The surface this binder covers is a largely helical face of DNA-directed RNA polymerase subunit delta from Spiroplasma, together with neighbouring strand and loop residues. It mixes acidic side chains with aromatic and aliphatic ones.

Target sequence, possibly a single domain of the protein: MQNETLIEIAYSFLCKKEKSSFNEIWTHVKKQCNISKENEEKFAGELYTGMILNANFFLKNDKFWYKRSEVSLEEIKEQLTRVEIPSNKEDE

Starting binder, a 125-residue nanobody: QVQLVESGGGSVQAGGSLRLSCAASGQTVGLSLYGWFRQAPGKEREGVAALWDLLGRTYYADSVKGRFTVSLDNAKNTVYLQMNSLKPEDTALYYCAAGVRLSGDPLSAENYAYWGQGTQVTVSA

Predicted complex (target, then binder):
């Protein structure tokens, strides 16, 4: 229940942006939920885990989070290709 | 998909210092947790230090608090362990480890999916 609330707040925040760092999302969620210092590790961990597992979020190699619906299959393939070996670029 | 390579190990006299480095390469984008573990002959591997990049927090085993410092250079994807005031009891094979998420004790091996080969640290009396 509480994890679903954190994710909903995070996604709502991300929807207002092209992209967001985890720190920006976390700062917003922490403020909205009035999360105490003693609970930051627990809820930041739960939020990050939830974002990793949630199909609406996508983490790109630039370390920013994007809405999955706005990331094309071509862009995902390019990101995976750039991660491998650039010595033989895809220019065929 | 993630390779971790340690360096900086060696032999030093008690009271000396060493700095270990661990370079991460490959599919590193989701990593948020970095740890140092050590294993002395005949003993179980133990967590020594950890850094959770999401909140910038560091964690240390009681035996090394005040003597060891873990840090991360995100631009180089390299985690460091500065070891000061070394004791013979610190002699061990030191491993770098990395994980995607923190669950429970940051010094527990369960949090870490990727491991380096280890680098030997030997501290003589």
């Amino acid at each position: 229940m509480q994890n679903e609330t954190l994710i909903e707040i995070a996604y709502s925040f991300l929807c207002k942006k092209e992209k967001s760092s985890f720190n920006e999302i976390w700062t917003h969620v922490k403020k909205q939920c009035n999360i105490s210092k003693e609970n930051e590790e627990k809820f930041a961990g739960e939020l990050y885990t939830g974002m990793i597992l949630n199909a609406n979020f996508f983490l790109k190699n630039d370390k920013f989070w994007y809405k999955r619906s706005e990331v094309s299959l071509e862009e995902i393939k390019e990101q995976l290709t750039r991660v491998e070996i650039p010595s033989n670029k895809e220019d065929e | 998909q993630v390779q971790l390579v340690e360096s900086g190990g060696g032999s030093v006299q008690a009271g000396g210092s060493l700095r270990l480095s661990c370079a991460a390469s490959g599919q590193t984008v989701g990593l948020s947790l970095y740890g140092w573990f050590r294993q002395a002959p005949g003993k179980e591997r133990e967590g020594v230090a950890a850094l959770w990049d999401l909140l910038g927090r560091t964690y240390y085993a009681d035996s090394v608090k005040g003597r060891f410092t873990v840090s991360l250079d995100n631009a180089k994807n390299t985690v460091y362990l500065q070891m000061n005031s070394l004791k013979p009891e610190d002699t061990a094979l030191y491993y770098c480890a990395a994980g995607v998420r923190l669950s429970g004790d940051p010094l527990s091996a369960e949090n870490y999916a990727y491991w380096g080969q280890g680098t030997q640290v030997t501290v003589s009396a």

All structures and outcomes here are computed, with each effect judged from a predicted interface and none measured. Each round mutates the incumbent, the best design so far, and is compared with it. Mutations are always in the binder, and target residues are identified as such. Numbering runs sequentially along each chain, without an antibody scheme, and CDR1, CDR2 and CDR3 are the binding loops.

Problem: What follows from aspartate in place of Leu31, histidine in place of Tyr59 and asparagine in place of Arg101, one mutation in each loop?

Solution: The set is predicted to be severely damaging. In the incumbent, Leu31 grazes target Lys63, Tyr59 hydrogen-bonds to target Glu41, and Arg101 rests against target Thr49. The variant has no reliable pose, so the cause is uncertain, though shifting charge toward negative may suit this acidic surface poorly.

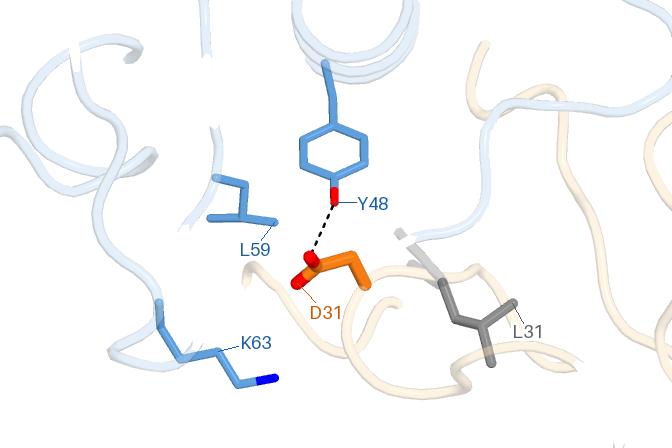
Aspartate in place of Leu31 near target Tyr48, Leu59 and Lys63, with the old side chain gray, the new one orange and the target's residues blue. Each close-up shows one of several predicted models, with close polar atoms joined by dashes; only those that persist from model to model count as bonds in the text.

Problem: How does the design fare with arginine in place of Gln27, threonine in place of Ser32 and phenylalanine in place of Leu54?

Solution: It ranks far worse and cannot be placed with confidence. Gln27 normally meets target Val83, while Ser32 and Leu54 both lie against target Tyr48, with Leu54 also reaching target Phe22. Larger side chains may crowd this aromatic patch.

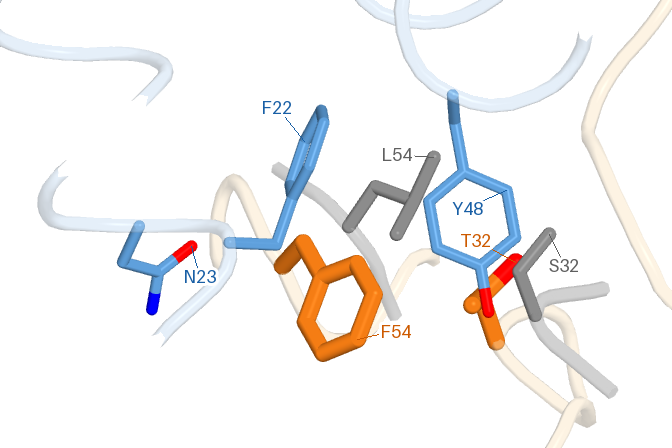
Phenylalanine in place of Leu54 and threonine in place of Ser32, near target Phe22 and Tyr48.

Problem: What about lysine in place of Leu55 and histidine in place of Arg101?

Solution: Predicted affinity decreases sharply, and no dependable pose emerges. Leu55, in CDR2, nestles among target Trp26, Glu40, Glu41 and Ala44. Despite the nearby acids, lysine may fit badly where leucine covers nonpolar atoms, although losing Arg101 could also contribute.

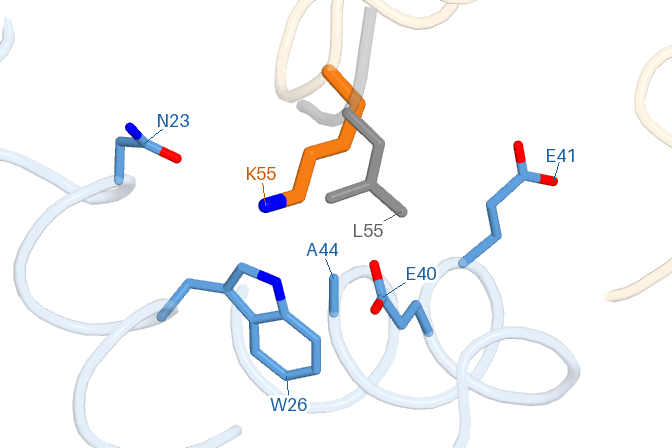
Lysine in place of Leu55, among target Trp26, Glu40, Glu41 and Ala44.

Problem: Does CDR2 accept methionine in place of Leu55 and isoleucine in place of Arg57?

Solution: The modelled interaction gets weaker, and the pose moves. Met55 keeps target Trp26 and Ala44 but leaves target Glu40 and Glu41. Ile57 still touches Glu41 but, being uncharged, cannot make arginine's salt bridges to these glutamates, a plausible reason for the decline.

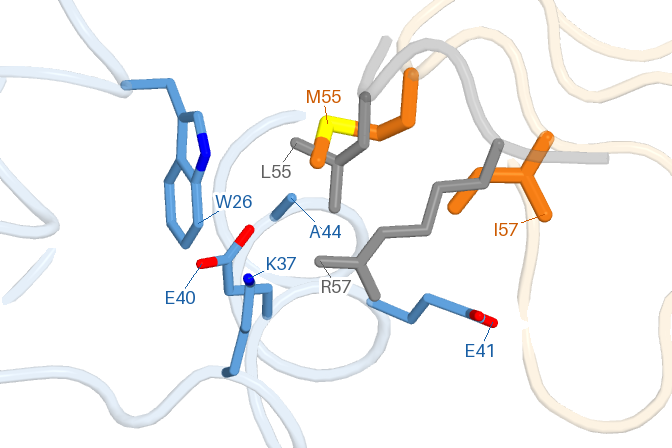
Methionine in place of Leu55 and isoleucine in place of Arg57, near target Trp26, Glu40 and Glu41.

Problem: What is the effect of alanine in place of Val29 and isoleucine in place of Val100?

Solution: The pair is predicted to be tolerated, with no gain to displace the incumbent. The smaller Ala29 keeps target Asn61 but loses target Leu59 and Lys63. In CDR3, Ile100 reaches target Val83, and Arg101 trades target Thr49 for a salt bridge with target Glu41. Gains and losses may cancel.

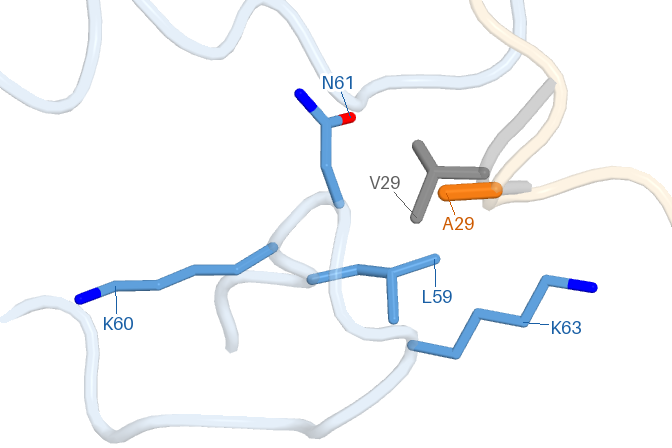
Alanine in place of Val29 near target Leu59, Asn61 and Lys63, with the old binder laid onto the new pose.

Problem: How does CDR1 respond to arginine in place of Gly26 and histidine in place of Leu31?

Solution: These mutations are expected to hurt. Position 26 makes no lasting contact before or after, and His31 only brushes target Tyr48 and Val83. The binder shifts and Arg101 leaves target Thr49, so altered loop shape may be responsible.

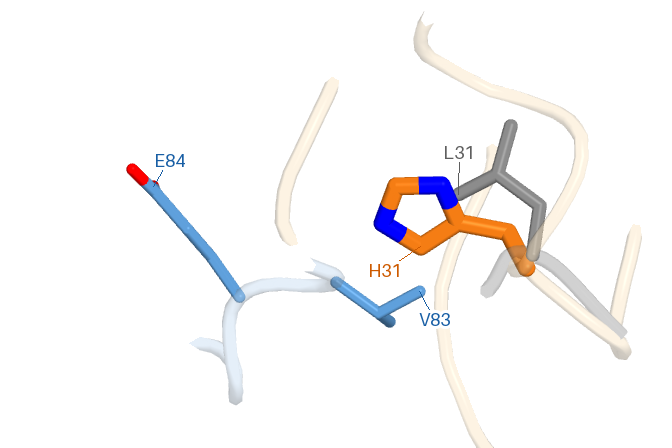
Histidine in place of Leu31 near target Val83 and Glu84, with the old binder laid onto the new pose.

Problem: What comes of glutamate in place of Asp53 in CDR2 and proline in place of Ala109 in CDR3?

Solution: The design ranks about the same, and the incumbent stays. The longer Glu53 forms a salt bridge with target Lys63 that aspartate does not, while position 109 remains off the interface. A new charge pair does not guarantee a better ranking.

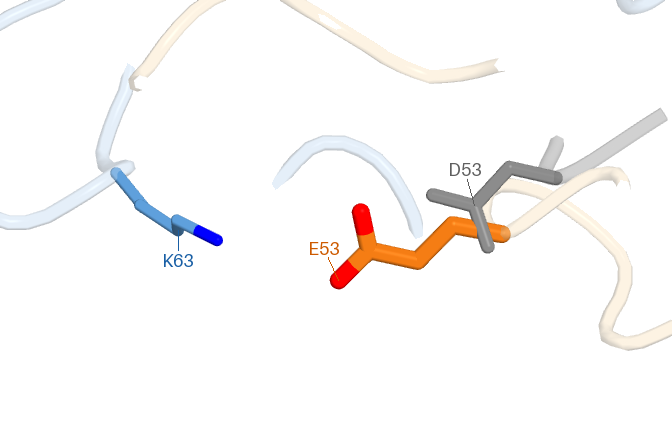
Glutamate in place of Asp53, beside target Lys63.

Problem: What if CDR1 carries aspartate in place of Gly26 and glutamate in place of Ser32?

Solution: The modelled interaction gets much weaker, leaving no trustworthy pose. Gly26 has no steady partner, but Ser32 sits against target Tyr48, where a long, charged side chain may not fit. Both mutations also add negative charge against an acidic target.

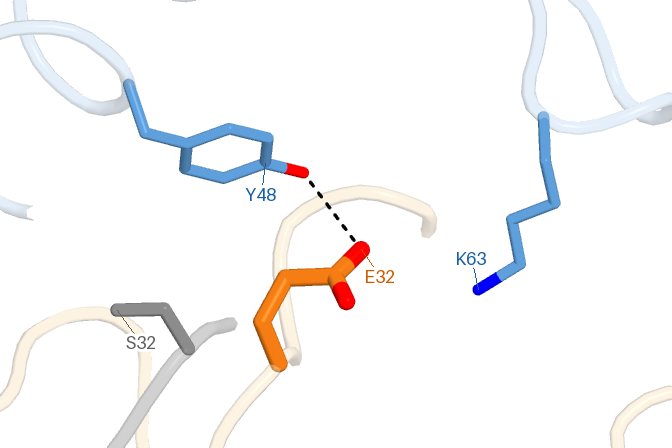
Glutamate in place of Ser32, near target Tyr48 and Lys63.

Problem: What results from serine in place of Val29, arginine in place of Leu54 and valine in place of Tyr59?

Solution: The variant ranks far worse, with its position unresolved. Arginine brings charge to where Leu54 meets target Phe22 and Tyr48, and valine cannot supply Tyr59's hydrogen bond to target Glu41. These seem likelier causes than shrinking Val29, since alanine there is tolerated earlier.

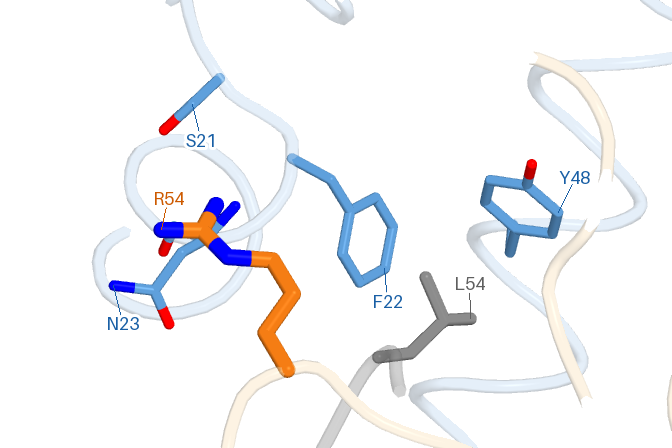
Arginine in place of Leu54 near target Phe22 and Tyr48, with the variant laid onto the earlier design's pose.

Problem: How does glutamate in place of Asp53 fare alongside asparagine in place of Ala113?

Solution: This pairing is predicted to be advantageous and becomes the incumbent. Asn113 extends CDR3 to target Pro86, which alanine does not steadily reach. Glu53 has no stable contact in this model, which points toward Asn113, though neither mutation is tested alone.

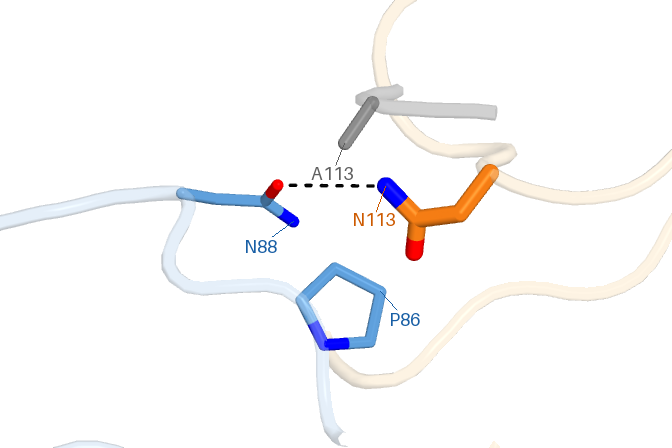
Asparagine in place of Ala113, near target Pro86 and Asn88.

Problem: What happens with alanine in place of Val29, alanine in place of Gly30 and arginine in place of Leu102?

Solution: Predicted affinity increases, and all three are carried forward. In a shifted pose, Ala29 keeps target Leu59 but loses target Asn61, and Ala30 preserves the backbone hydrogen bond to target Tyr48. Leu102 only skims target Glu41, whereas Arg102 lies on target Thr49, which Arg101 leaves to pair with Glu41. Val100 also gains Tyr48. The extra positive charge may complement the target's acids.

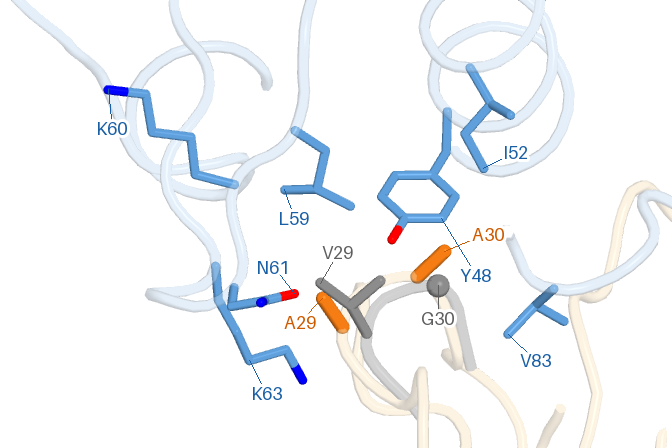
Alanine in place of both Val29 and Gly30, near target Tyr48, Leu59 and Asn61.

Problem: What do lysine in place of Leu31 and glutamate in place of Tyr112 do?

Solution: They are expected to hurt badly, and no credible pose remains. Leu31 only grazes target Lys63 and Tyr112 has no steady partner, so lost contacts explain little. Lysine might repel Lys63, or the new charges might disturb the loops.

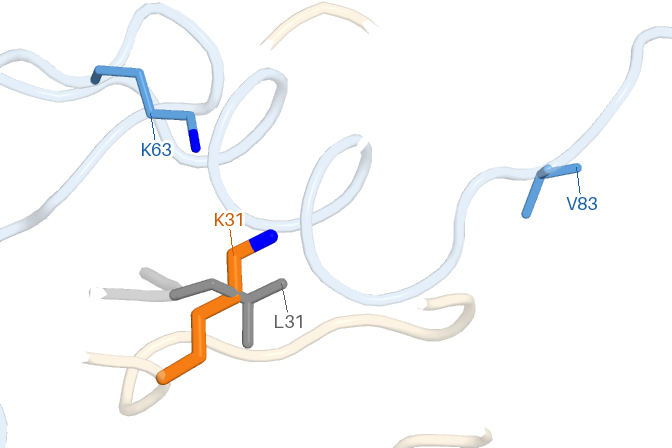
Lysine in place of Leu31, near target Lys63 and Val83.

Problem: Where does the design stand with alanine in place of Gln27, tyrosine in place of Ala30 and glutamine in place of Arg101?

Solution: Predicted affinity is essentially unchanged, so none is kept. Ala27 settles on target Val83, and Tyr30 retains the backbone bond to target Tyr48 while adding target Ile52 and Leu59. Gln101 gives up the salt bridge with target Glu41 but hydrogen-bonds to target Thr49. Arginine at 101 is thus replaceable in this setting, perhaps because CDR1 compensates.

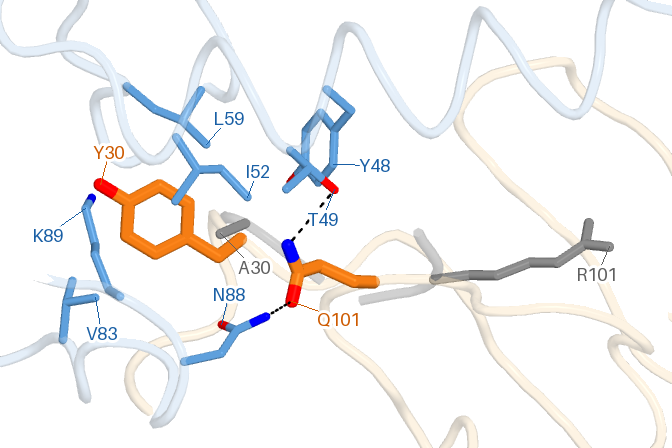
Tyrosine in place of Ala30 and glutamine in place of Arg101, near target Tyr48, Thr49, Ile52 and Leu59.

Problem: What is the outcome of tyrosine in place of Leu31, phenylalanine in place of Leu55 and glycine in place of Arg101?

Solution: The combination is predicted to be highly damaging and yields no convincing pose. Phenylalanine may be too bulky for Leu55's niche by target Trp26 and Ala44, and glycine removes Arg101's salt bridge to target Glu41. A ring at position 31 could add strain.

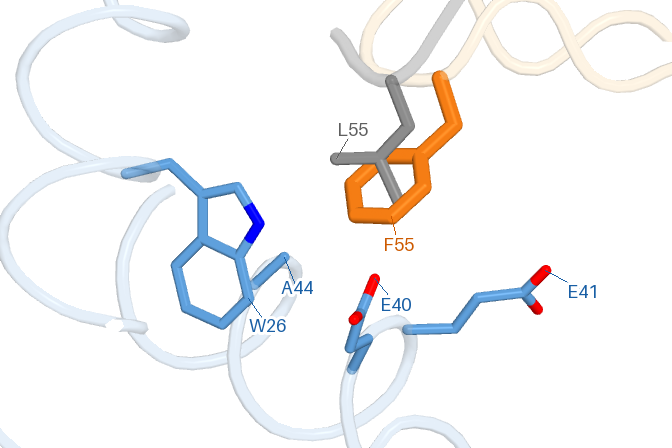
Phenylalanine in place of Leu55, among target Trp26, Glu40, Glu41 and Ala44.

Problem: How do isoleucine in place of Leu31 and tyrosine in place of Asn111 affect the design?

Solution: The modelled interaction gets stronger, making this the incumbent. Ile31 lightly touches target Tyr48 as well as Lys63, and Tyr111 just reaches target Glu90. The benefit may be indirect: Ser32 replaces Val100 against Tyr48, Arg101 returns to target Thr49, and Arg102 takes over the salt bridge to target Glu41.

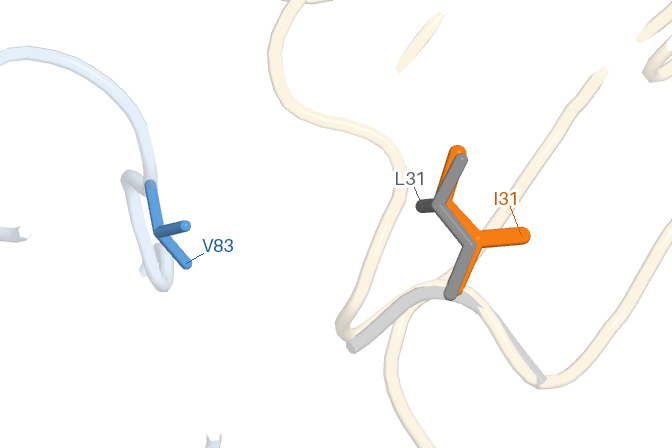
Isoleucine in place of Leu31, near target Val83.

Problem: What follows from histidine in place of Tyr59 and tryptophan in place of Arg101?

Solution: The design ranks far worse, and its pose shifts. The shorter His59 loses the hydrogen bond to target Glu41. Arg101 touches target Thr49 and Asn88 and pairs with target Asp91, whereas Trp101 lies on Glu41, and Arg102's salt bridge there disappears. New nonpolar contacts apparently cannot replace this polar network.

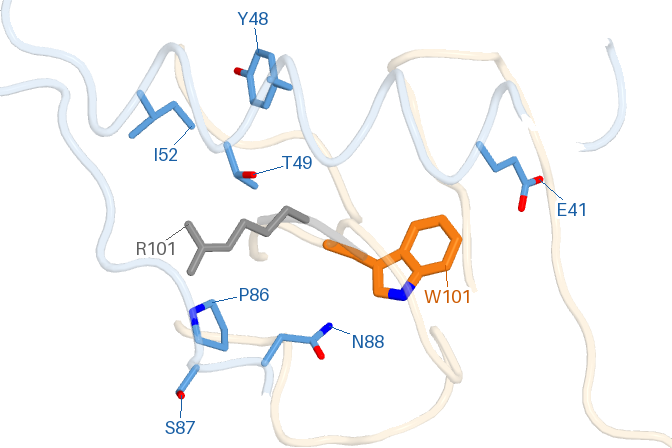
Tryptophan in place of Arg101, near target Glu41, Thr49 and Asn88.

Problem: What about leucine in place of Arg57 and methionine in place of Tyr59?

Solution: Predicted affinity decreases steeply, with no reliable placement. These nonpolar side chains cannot reproduce Arg57's salt bridges to target Glu40 and Glu41 or Tyr59's hydrogen bond to Glu41, which probably leaves the acids short of partners.

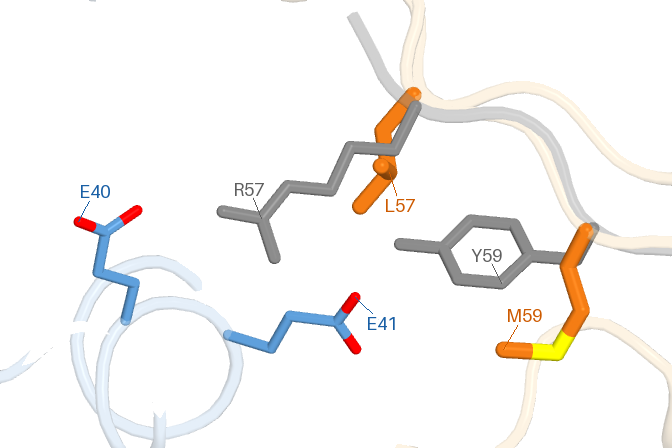
Leucine in place of Arg57 and methionine in place of Tyr59 near target Glu40 and Glu41, with the variant laid onto the earlier design's pose.

Problem: How does the binder take proline in place of Ser32 and tyrosine in place of Trp52?

Solution: The modelled interaction gets far weaker, and the pose is uncertain. Trp52 spreads over target Glu41, Ala44 and Gly45, a stretch of helix that a smaller ring may cover poorly. Proline could also distort CDR1 where Ser32 meets target Tyr48.

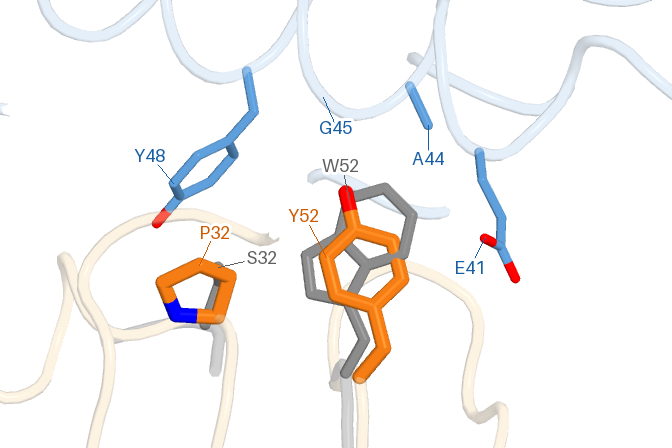
Tyrosine in place of Trp52 and proline in place of Ser32, near target Glu41, Ala44, Gly45 and Tyr48.

Problem: What comes of aspartate in place of Gln27, isoleucine in place of Arg101 and tyrosine in place of Arg102?

Solution: The variant ranks worse and is set aside. Asp27 gains a salt bridge with target Arg82 but loses glutamine's hydrogen bond to that residue's backbone and its contact with target Val83. Ile101 keeps target Thr49 but loses target Asn88 and Asp91, while Tyr102 offers target Glu41 a hydrogen bond instead of a salt bridge. Losing both positive charges probably outweighs the gain.

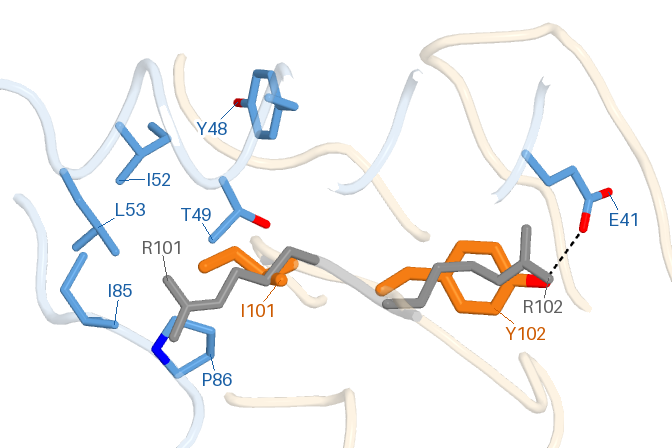
Isoleucine in place of Arg101 and tyrosine in place of Arg102, near target Glu41, Tyr48 and Thr49.

The best design overall carries Ala29, Ala30, Ile31, Glu53, Arg102, Tyr111 and Asn113. It ranks far better than the start and has a confidently predicted interface.

Its sequence: QVQLVESGGGSVQAGGSLRLSCAASGQTAAISLYGWFRQAPGKEREGVAALWELLGRTYYADSVKGRFTVSLDNAKNTVYLQMNSLKPEDTALYYCAAGVRRSGDPLSAEYYNYWGQGTQVTVSA

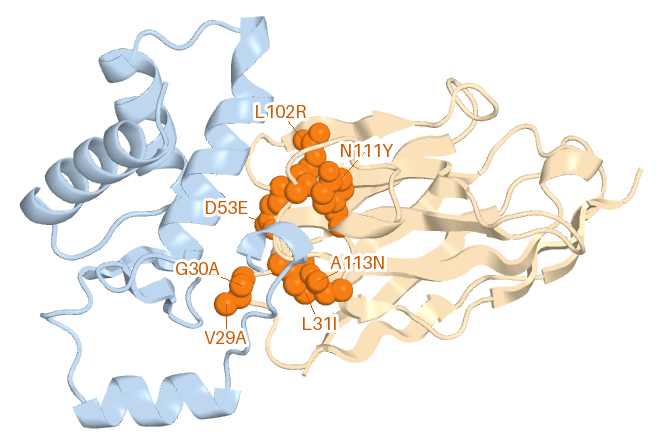
The whole final complex, with the target pale blue, the binder pale orange and the side chains that differ from the start as orange spheres.

Against this target, the predictions favor nonpolar packing bordered by partners for the acids. In the binder, that means broad Trp52 over target Ala44 and Gly45, Leu54 against target Phe22 and Tyr48, and Leu55 beside target Trp26. Binder Arg57 pairs with target Glu40 and Glu41, with Tyr59 and Arg102 also holding Glu41. Binder Arg101 reaches target Asp91, although glutamine is tolerated there in one combination.

Around this core, the models favor a small side chain at binder position 32, an aliphatic one at 31, and a backbone hydrogen bond from 30 to target Tyr48. At the edges of the best design, binder Glu53 pairs with target Lys63, and Asn113 meets target Pro86 and Asn88.

The predictions argue against charged or aromatic replacements at binder positions 31, 54 and 55, and against taking away the polar partners of target Glu40 and Glu41. Because the mutations come in groups, these preferences are inferences about each position.